The target was an excisionase-like domain-containing protein from Acinetobacter: MASFQGMTIEEALKSEPVLKTADLEQILKRSSRTLCRWQDEEEFENPMPKPFSACRNSGNNYDSGKILTWFQSLPLRKKKKR

The starting binder was a nanobody: AVQLQASGGGFVQPGGSLRLSCAASGFTESTFGDGWFRQAPGKEREFVSYINVGSGSTYYADSVKGRFTISRDNSKNTVYLQMNSLRAEDTATYYCAKYLGPGYEFDADGELYWGQGTQVTVSS

Residues are numbered sequentially along each chain, not by an antibody scheme. All structures and outcomes here were computed rather than measured, so real binding may differ.

The site on the target combined a hydrophobic patch, including I9, L28, W38, W70 and F71, with a helix end and loop running from Q72 to R77. The binder's F32, in CDR1, and P102, in CDR3, rested on the patch. CDR2 hydrogen-bonded to the target's backbone at the helix end, while binder tyrosines lay against the loop.

## Round 1: F32Y, P102G, A108I

Together, these substitutions were expected to hurt badly relative to the starting design, the first parent. Binder F32 had packed against target I9, L28, F71 and L74, and binder P102 against target W38, W70, L74 and L76; A108 had no stable contact. The variant could not be placed reliably on the target, and no single substitution could be blamed.

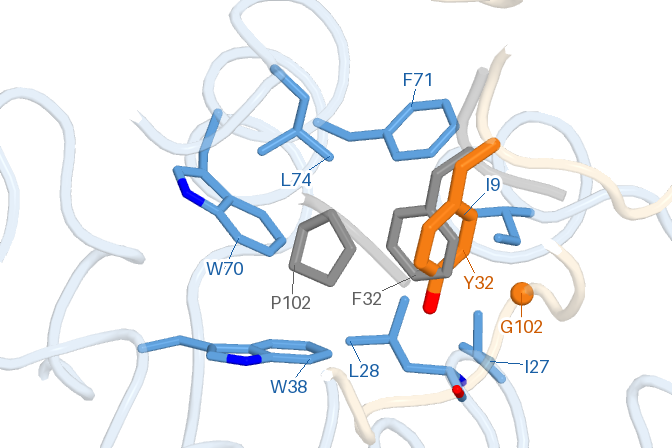
P102G and F32Y overlaid on the parent's pose, with old side chains gray, new ones orange, and target residues, including I9, W38 and F71, blue. These views use one predicted model apiece and draw its polar contacts as dashes; the discussion ignores those that don't recur across predictions.

## Round 2: S57N, F106L, D109E

This trio was expected to make little difference, and the parent stayed. In CDR2, position 57 grazed target Q72 as either residue. In CDR3, F106L gave up packing against target K78, while position 109 had no lasting contact before or after. The K78 contact therefore seemed dispensable.

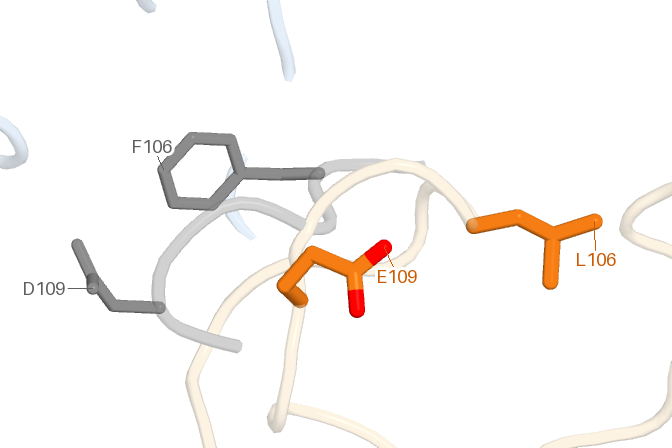
F106L and D109E, with the parent overlaid on the new pose and no target residue near enough to draw.

## Round 3: T31S, G54S, A108S

These changes were expected to help greatly, and all were carried into a new parent. In CDR2, G54 had only brushed target E10, whereas serine hydrogen-bonded to E10 and Q72 and packed against F71. Binder positions 31 and 108 gained no contacts. The new hydroxyl at 54 was the likeliest explanation, though this round did not isolate it.

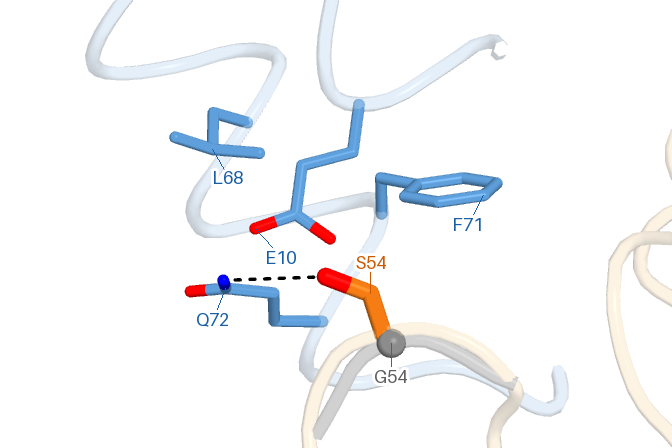
G54S beside target E10, L68, F71 and Q72.

## Round 4: F32V

Valine at this CDR1 position was expected to hurt severely. The parent's phenyl ring spanned target I9, L28, F71 and L74, and without it no dependable pose emerged. Valine is also hydrophobic, but was probably too short to bridge those residues.

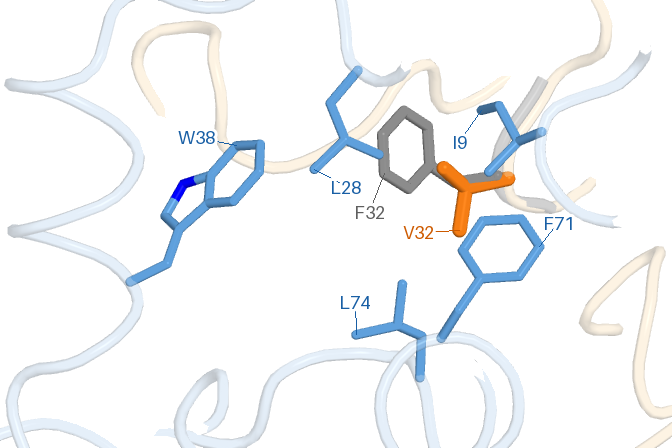
F32V overlaid on the parent's pose among target I9, L28, W38, F71 and L74.

## Round 5: F32I

F32I, too, was expected to hurt badly. Isoleucine offered one more carbon than valine to the same hydrophobic patch, yet the binder's placement remained uncertain. A side chain branched near the backbone apparently could not stand in for a broad, flat ring.

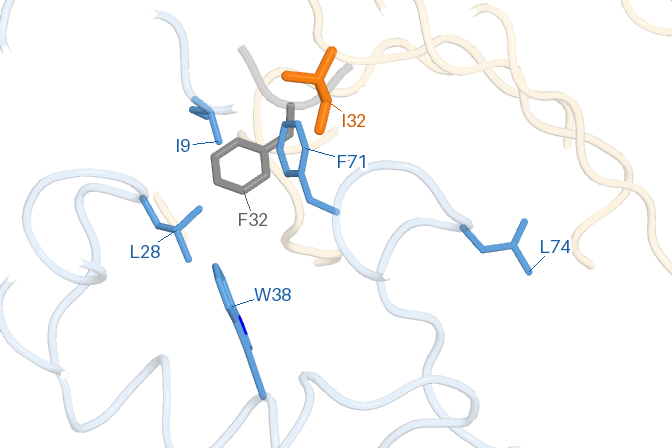
F32I among target I9, L28, W38, F71 and L74.

## Round 6: P102S

Replacing this CDR3 proline with serine was expected to hurt greatly. In the parent, P102 nestled against target W38, L74 and L76 and made a backbone-to-backbone hydrogen bond with L76. The variant had no trustworthy pose. Serine plausibly lacked both the nonpolar surface and the rigidity that positioned that bond.

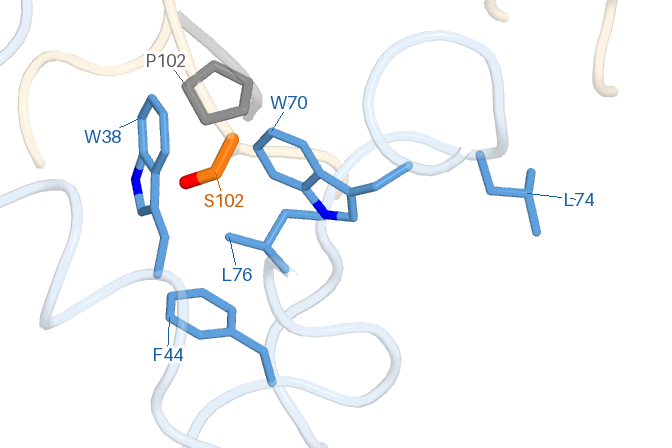
P102S near target W38, W70, L74 and L76.

## Round 7: L100D

L100D was expected to help, and this variant became the parent. The CDR3 leucine had held target R30 only through a backbone hydrogen bond. Aspartate kept that bond and added a salt bridge to the arginine, so the gain probably came from giving a nearby positive charge a partner.

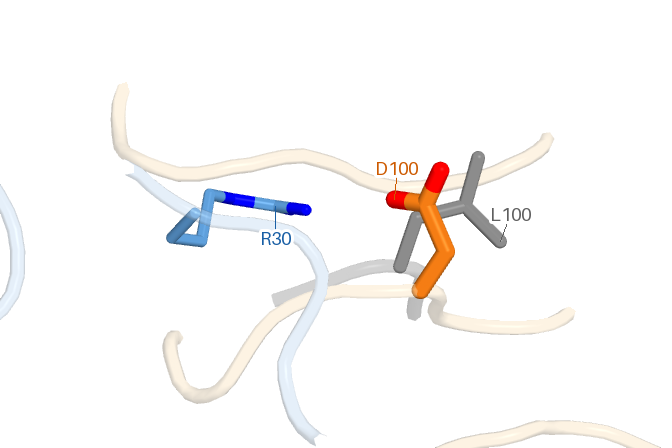
L100D beside target R30.

## Round 8: S55Y

A tyrosine at 55 was expected to hurt a great deal. This CDR2 serine had sat against target Q72 and hydrogen-bonded to its backbone. Tyrosine kept no stable contact, and binder N52 also lost its bond to the Q72 backbone, suggesting that the bulky ring disturbed its neighbours.

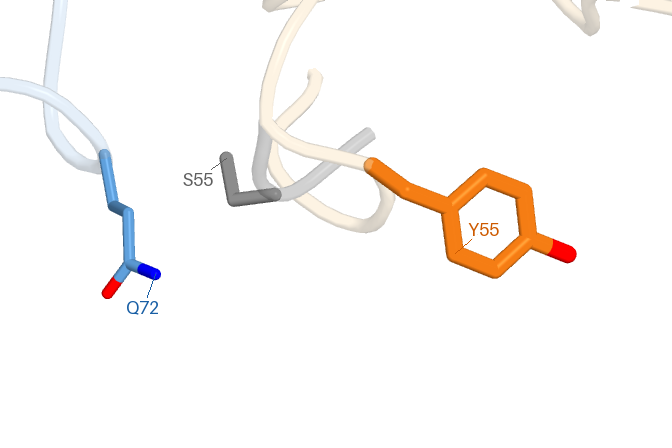
S55Y beside target Q72.

## Round 9: F32W, S57A, Y104W

This combination was expected to hurt. Binder W32 kept the phenylalanine's partners and also reached target W38. Binder A57 still grazed target Q72, W104 still lay against target P75, and binder D107 gained a salt bridge with target K78. The contacts did not explain the decline: touching more of the target did not make a better design.

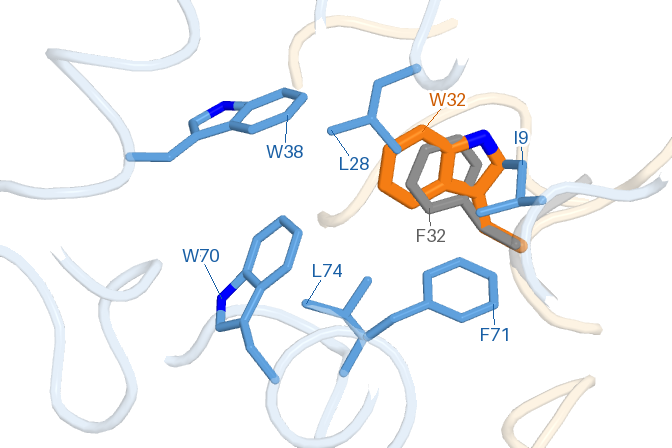
F32W among target I9, L28, W38, W70, F71 and L74.

## Round 10: S31Y, F32M, D100L

Made together, these were expected to hurt severely. In CDR1, Y31 only skimmed target I9, and M32 lacked the parent's contact with target L74. Leucine at 100 lost the salt bridge and backbone bond to target R30. Elsewhere, binder Y104 left target P75, and binder D109 lost the salt bridge it made with target R37 in the parent. The damage could not be assigned to one substitution.

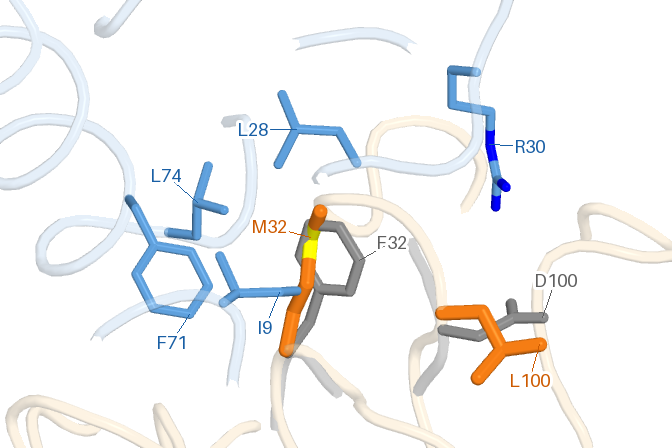
F32M and D100L with target I9, L28, R30, F71 and L74.

## Round 11: S54G

Returning position 54 to glycine was expected to hurt. The hydrogen bonds to target E10 and Q72 disappeared, and neither this residue nor binder V53 packed against target F71 any longer. This single reversion supported the idea that S54 had supplied at least part of the gain in round 3.

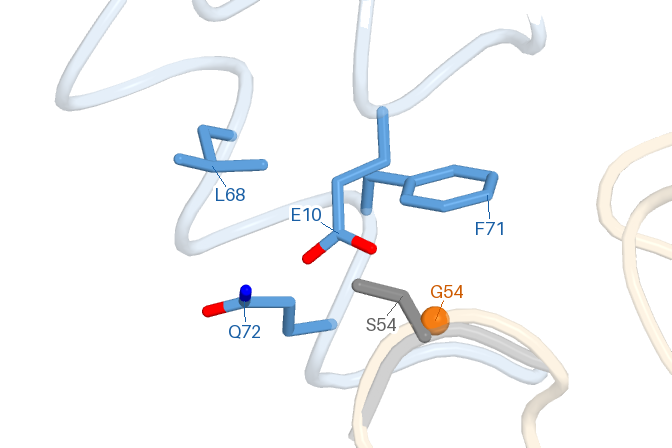
S54G beside target E10, L68, F71 and Q72.

## Round 12: P102G

On its own, P102G was expected to hurt badly. Glycine merely brushed target W38 and L76, without the backbone bond to L76. The binder shifted, bringing its F32 against target W38 but separating its Y104 and D109 from target P75 and R37. As with serine, losing proline's ring seemed to cost both packing and loop shape.

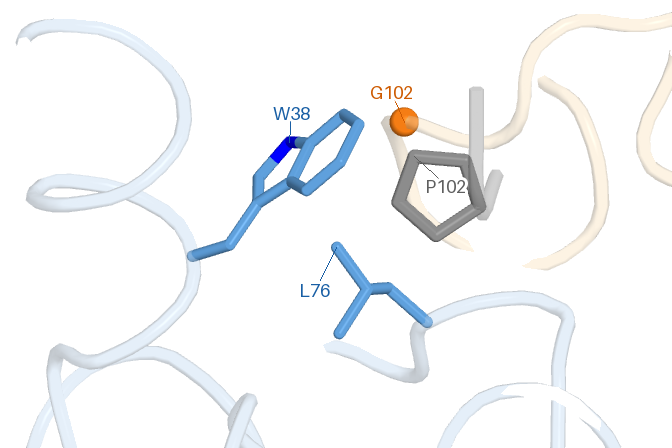
P102G near target W38 and L76, with the parent overlaid on the new pose.

## Round 13: N52E, V53W, P102M

These substitutions were expected to hurt greatly. Binder N52 had hydrogen-bonded to the backbone of target F71, Q72 and L74, V53 had leaned on target F71, and P102 had secured CDR3 at target L76. No reliable pose was found. Glutamate cannot donate hydrogen bonds as asparagine does, but the larger tryptophan or the missing proline could also have been responsible.

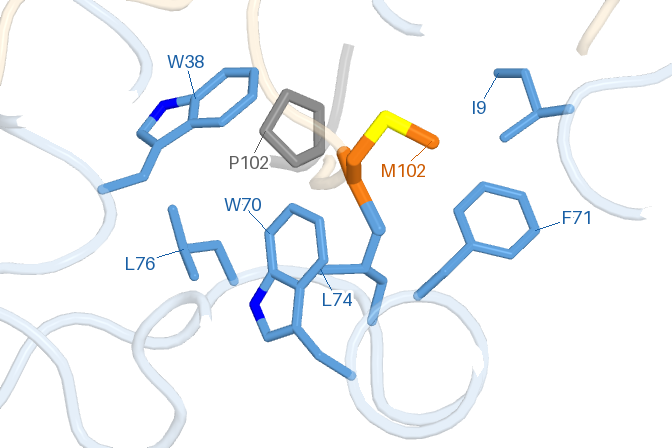
P102M near target W38, W70, F71, L74 and L76.

## Round 14: S54R

Arginine at 54 was expected to hurt severely. Pairing it with target E10 might look attractive, yet the variant could not be positioned with any certainty. The space that serine occupied among target E10, F71 and Q72 was probably too tight for so long a side chain.

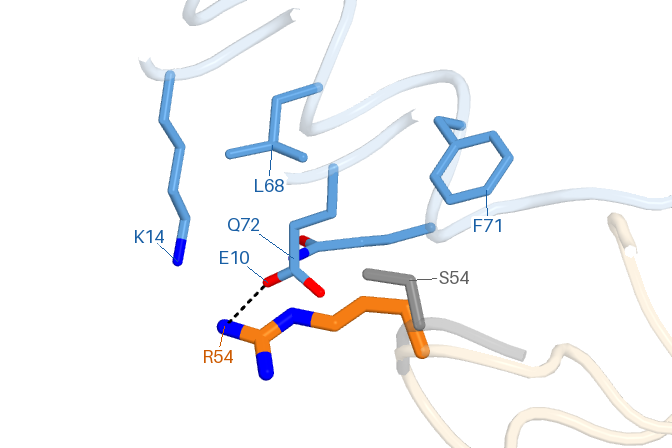
S54R near target E10, K14, F71 and Q72.

## Round 15: S31L

S31L was expected to hurt a great deal. Leucine packed against target I9 and F71, which the CDR1 serine had only grazed, but the binder moved. Its F32 left target I9, L28 and L74 for W38 and W70, and its framework residue F47 met target L74. Leucine seemed to compete with F32 for the same surface.

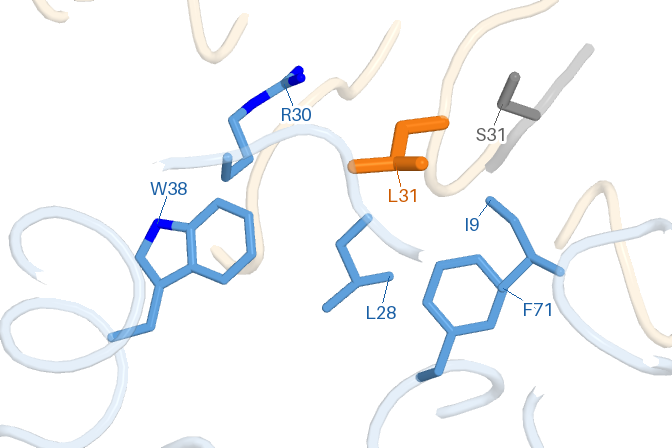
S31L near target I9, L28, R30, W38 and F71.

## Round 16: S54V

Swapping this serine for valine was expected to hurt badly. Valine still lay against target E10, F71 and Q72, but the hydrogen bonds were gone. It cost more than glycine had, perhaps because it covered polar groups without offering them a partner.

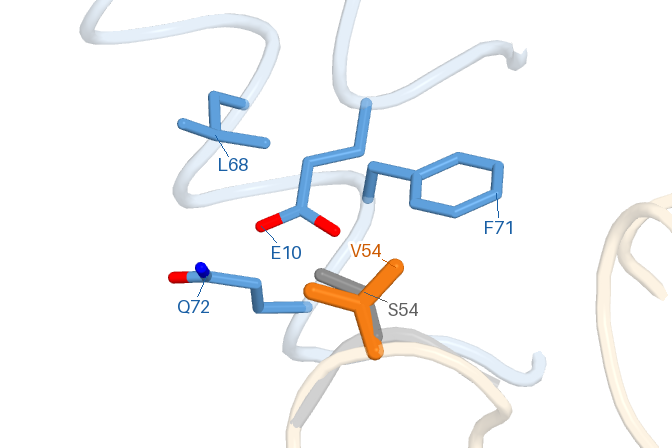
S54V beside target E10, L68, F71 and Q72.

## Round 17: N52T

The N52T substitution was expected to hurt greatly. Asparagine had tied CDR2 to the target backbone at F71, Q72 and L74, and with threonine no convincing pose remained. Though polar, threonine probably lacked the reach and amide geometry to engage the end of that helix.

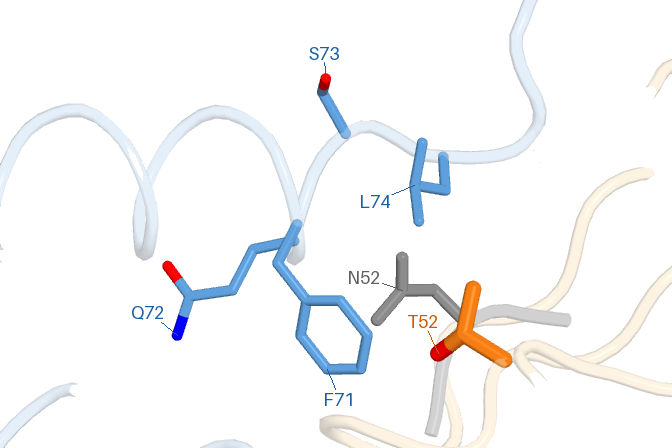
N52T beside target F71, Q72, S73 and L74.

## Round 18: Y50L

Leucine at this CDR2 position was expected to hurt severely. Tyrosine had covered target L74 and P75, while leucine reached only P75. Binder F32, Y59 and Y99 picked up packing elsewhere, but Y59 lost target R77 and P102 stopped packing against target L76. The ring may have helped seat the whole target loop.

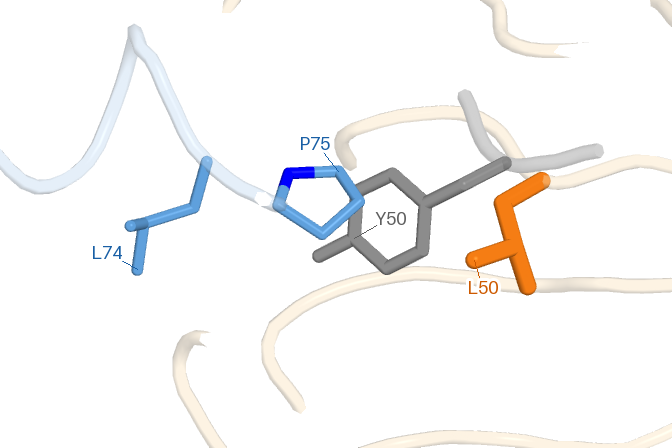
Y50L beside target L74 and P75.

## The best design and what the target favored

The best design came from round 7. It carried T31S, G54S, L100D and A108S, which together were expected to help greatly over the start, and its interface was predicted with confidence.

Its sequence was: AVQLQASGGGFVQPGGSLRLSCAASGFTESSFGDGWFRQAPGKEREFVSYINVSSGSTYYADSVKGRFTISRDNSKNTVYLQMNSLRAEDTATYYCAKYDGPGYEFDSDGELYWGQGTQVTVSS

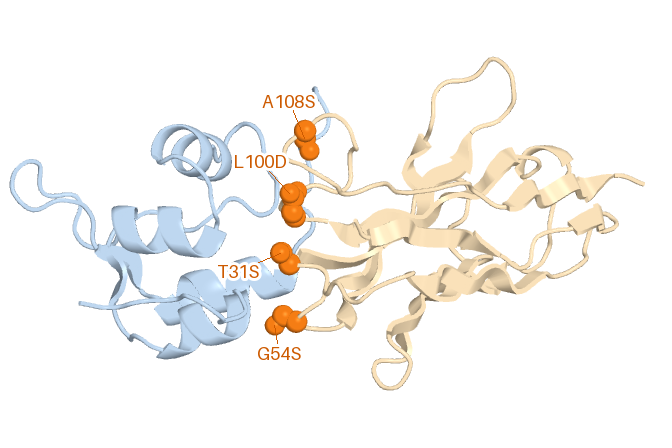
The whole final complex, with the target pale blue, the binder pale orange, and side chains that differ from the start as orange spheres.

The predictions favored a binder with phenylalanine at 32 and proline at 102 on the hydrophobic patch, and tyrosine at 50 against target L74 and P75. Binder Y59 and Y104 also lined that loop, though neither was changed alone. At the helix end, they favored compact hydrogen-bonding side chains: asparagine at 52 and serines at 54 and 55. Aspartate at 100 complemented target R30, and binder D109 likewise paired with target R37.

The predictions argued against aliphatic replacements for the binder's rings at 32 and 50, flexible residues at 102, a shorter side chain at 52, and added bulk at 31, 54 or 55. The changes they rewarded added polar contacts while leaving the hydrophobic anchors in place.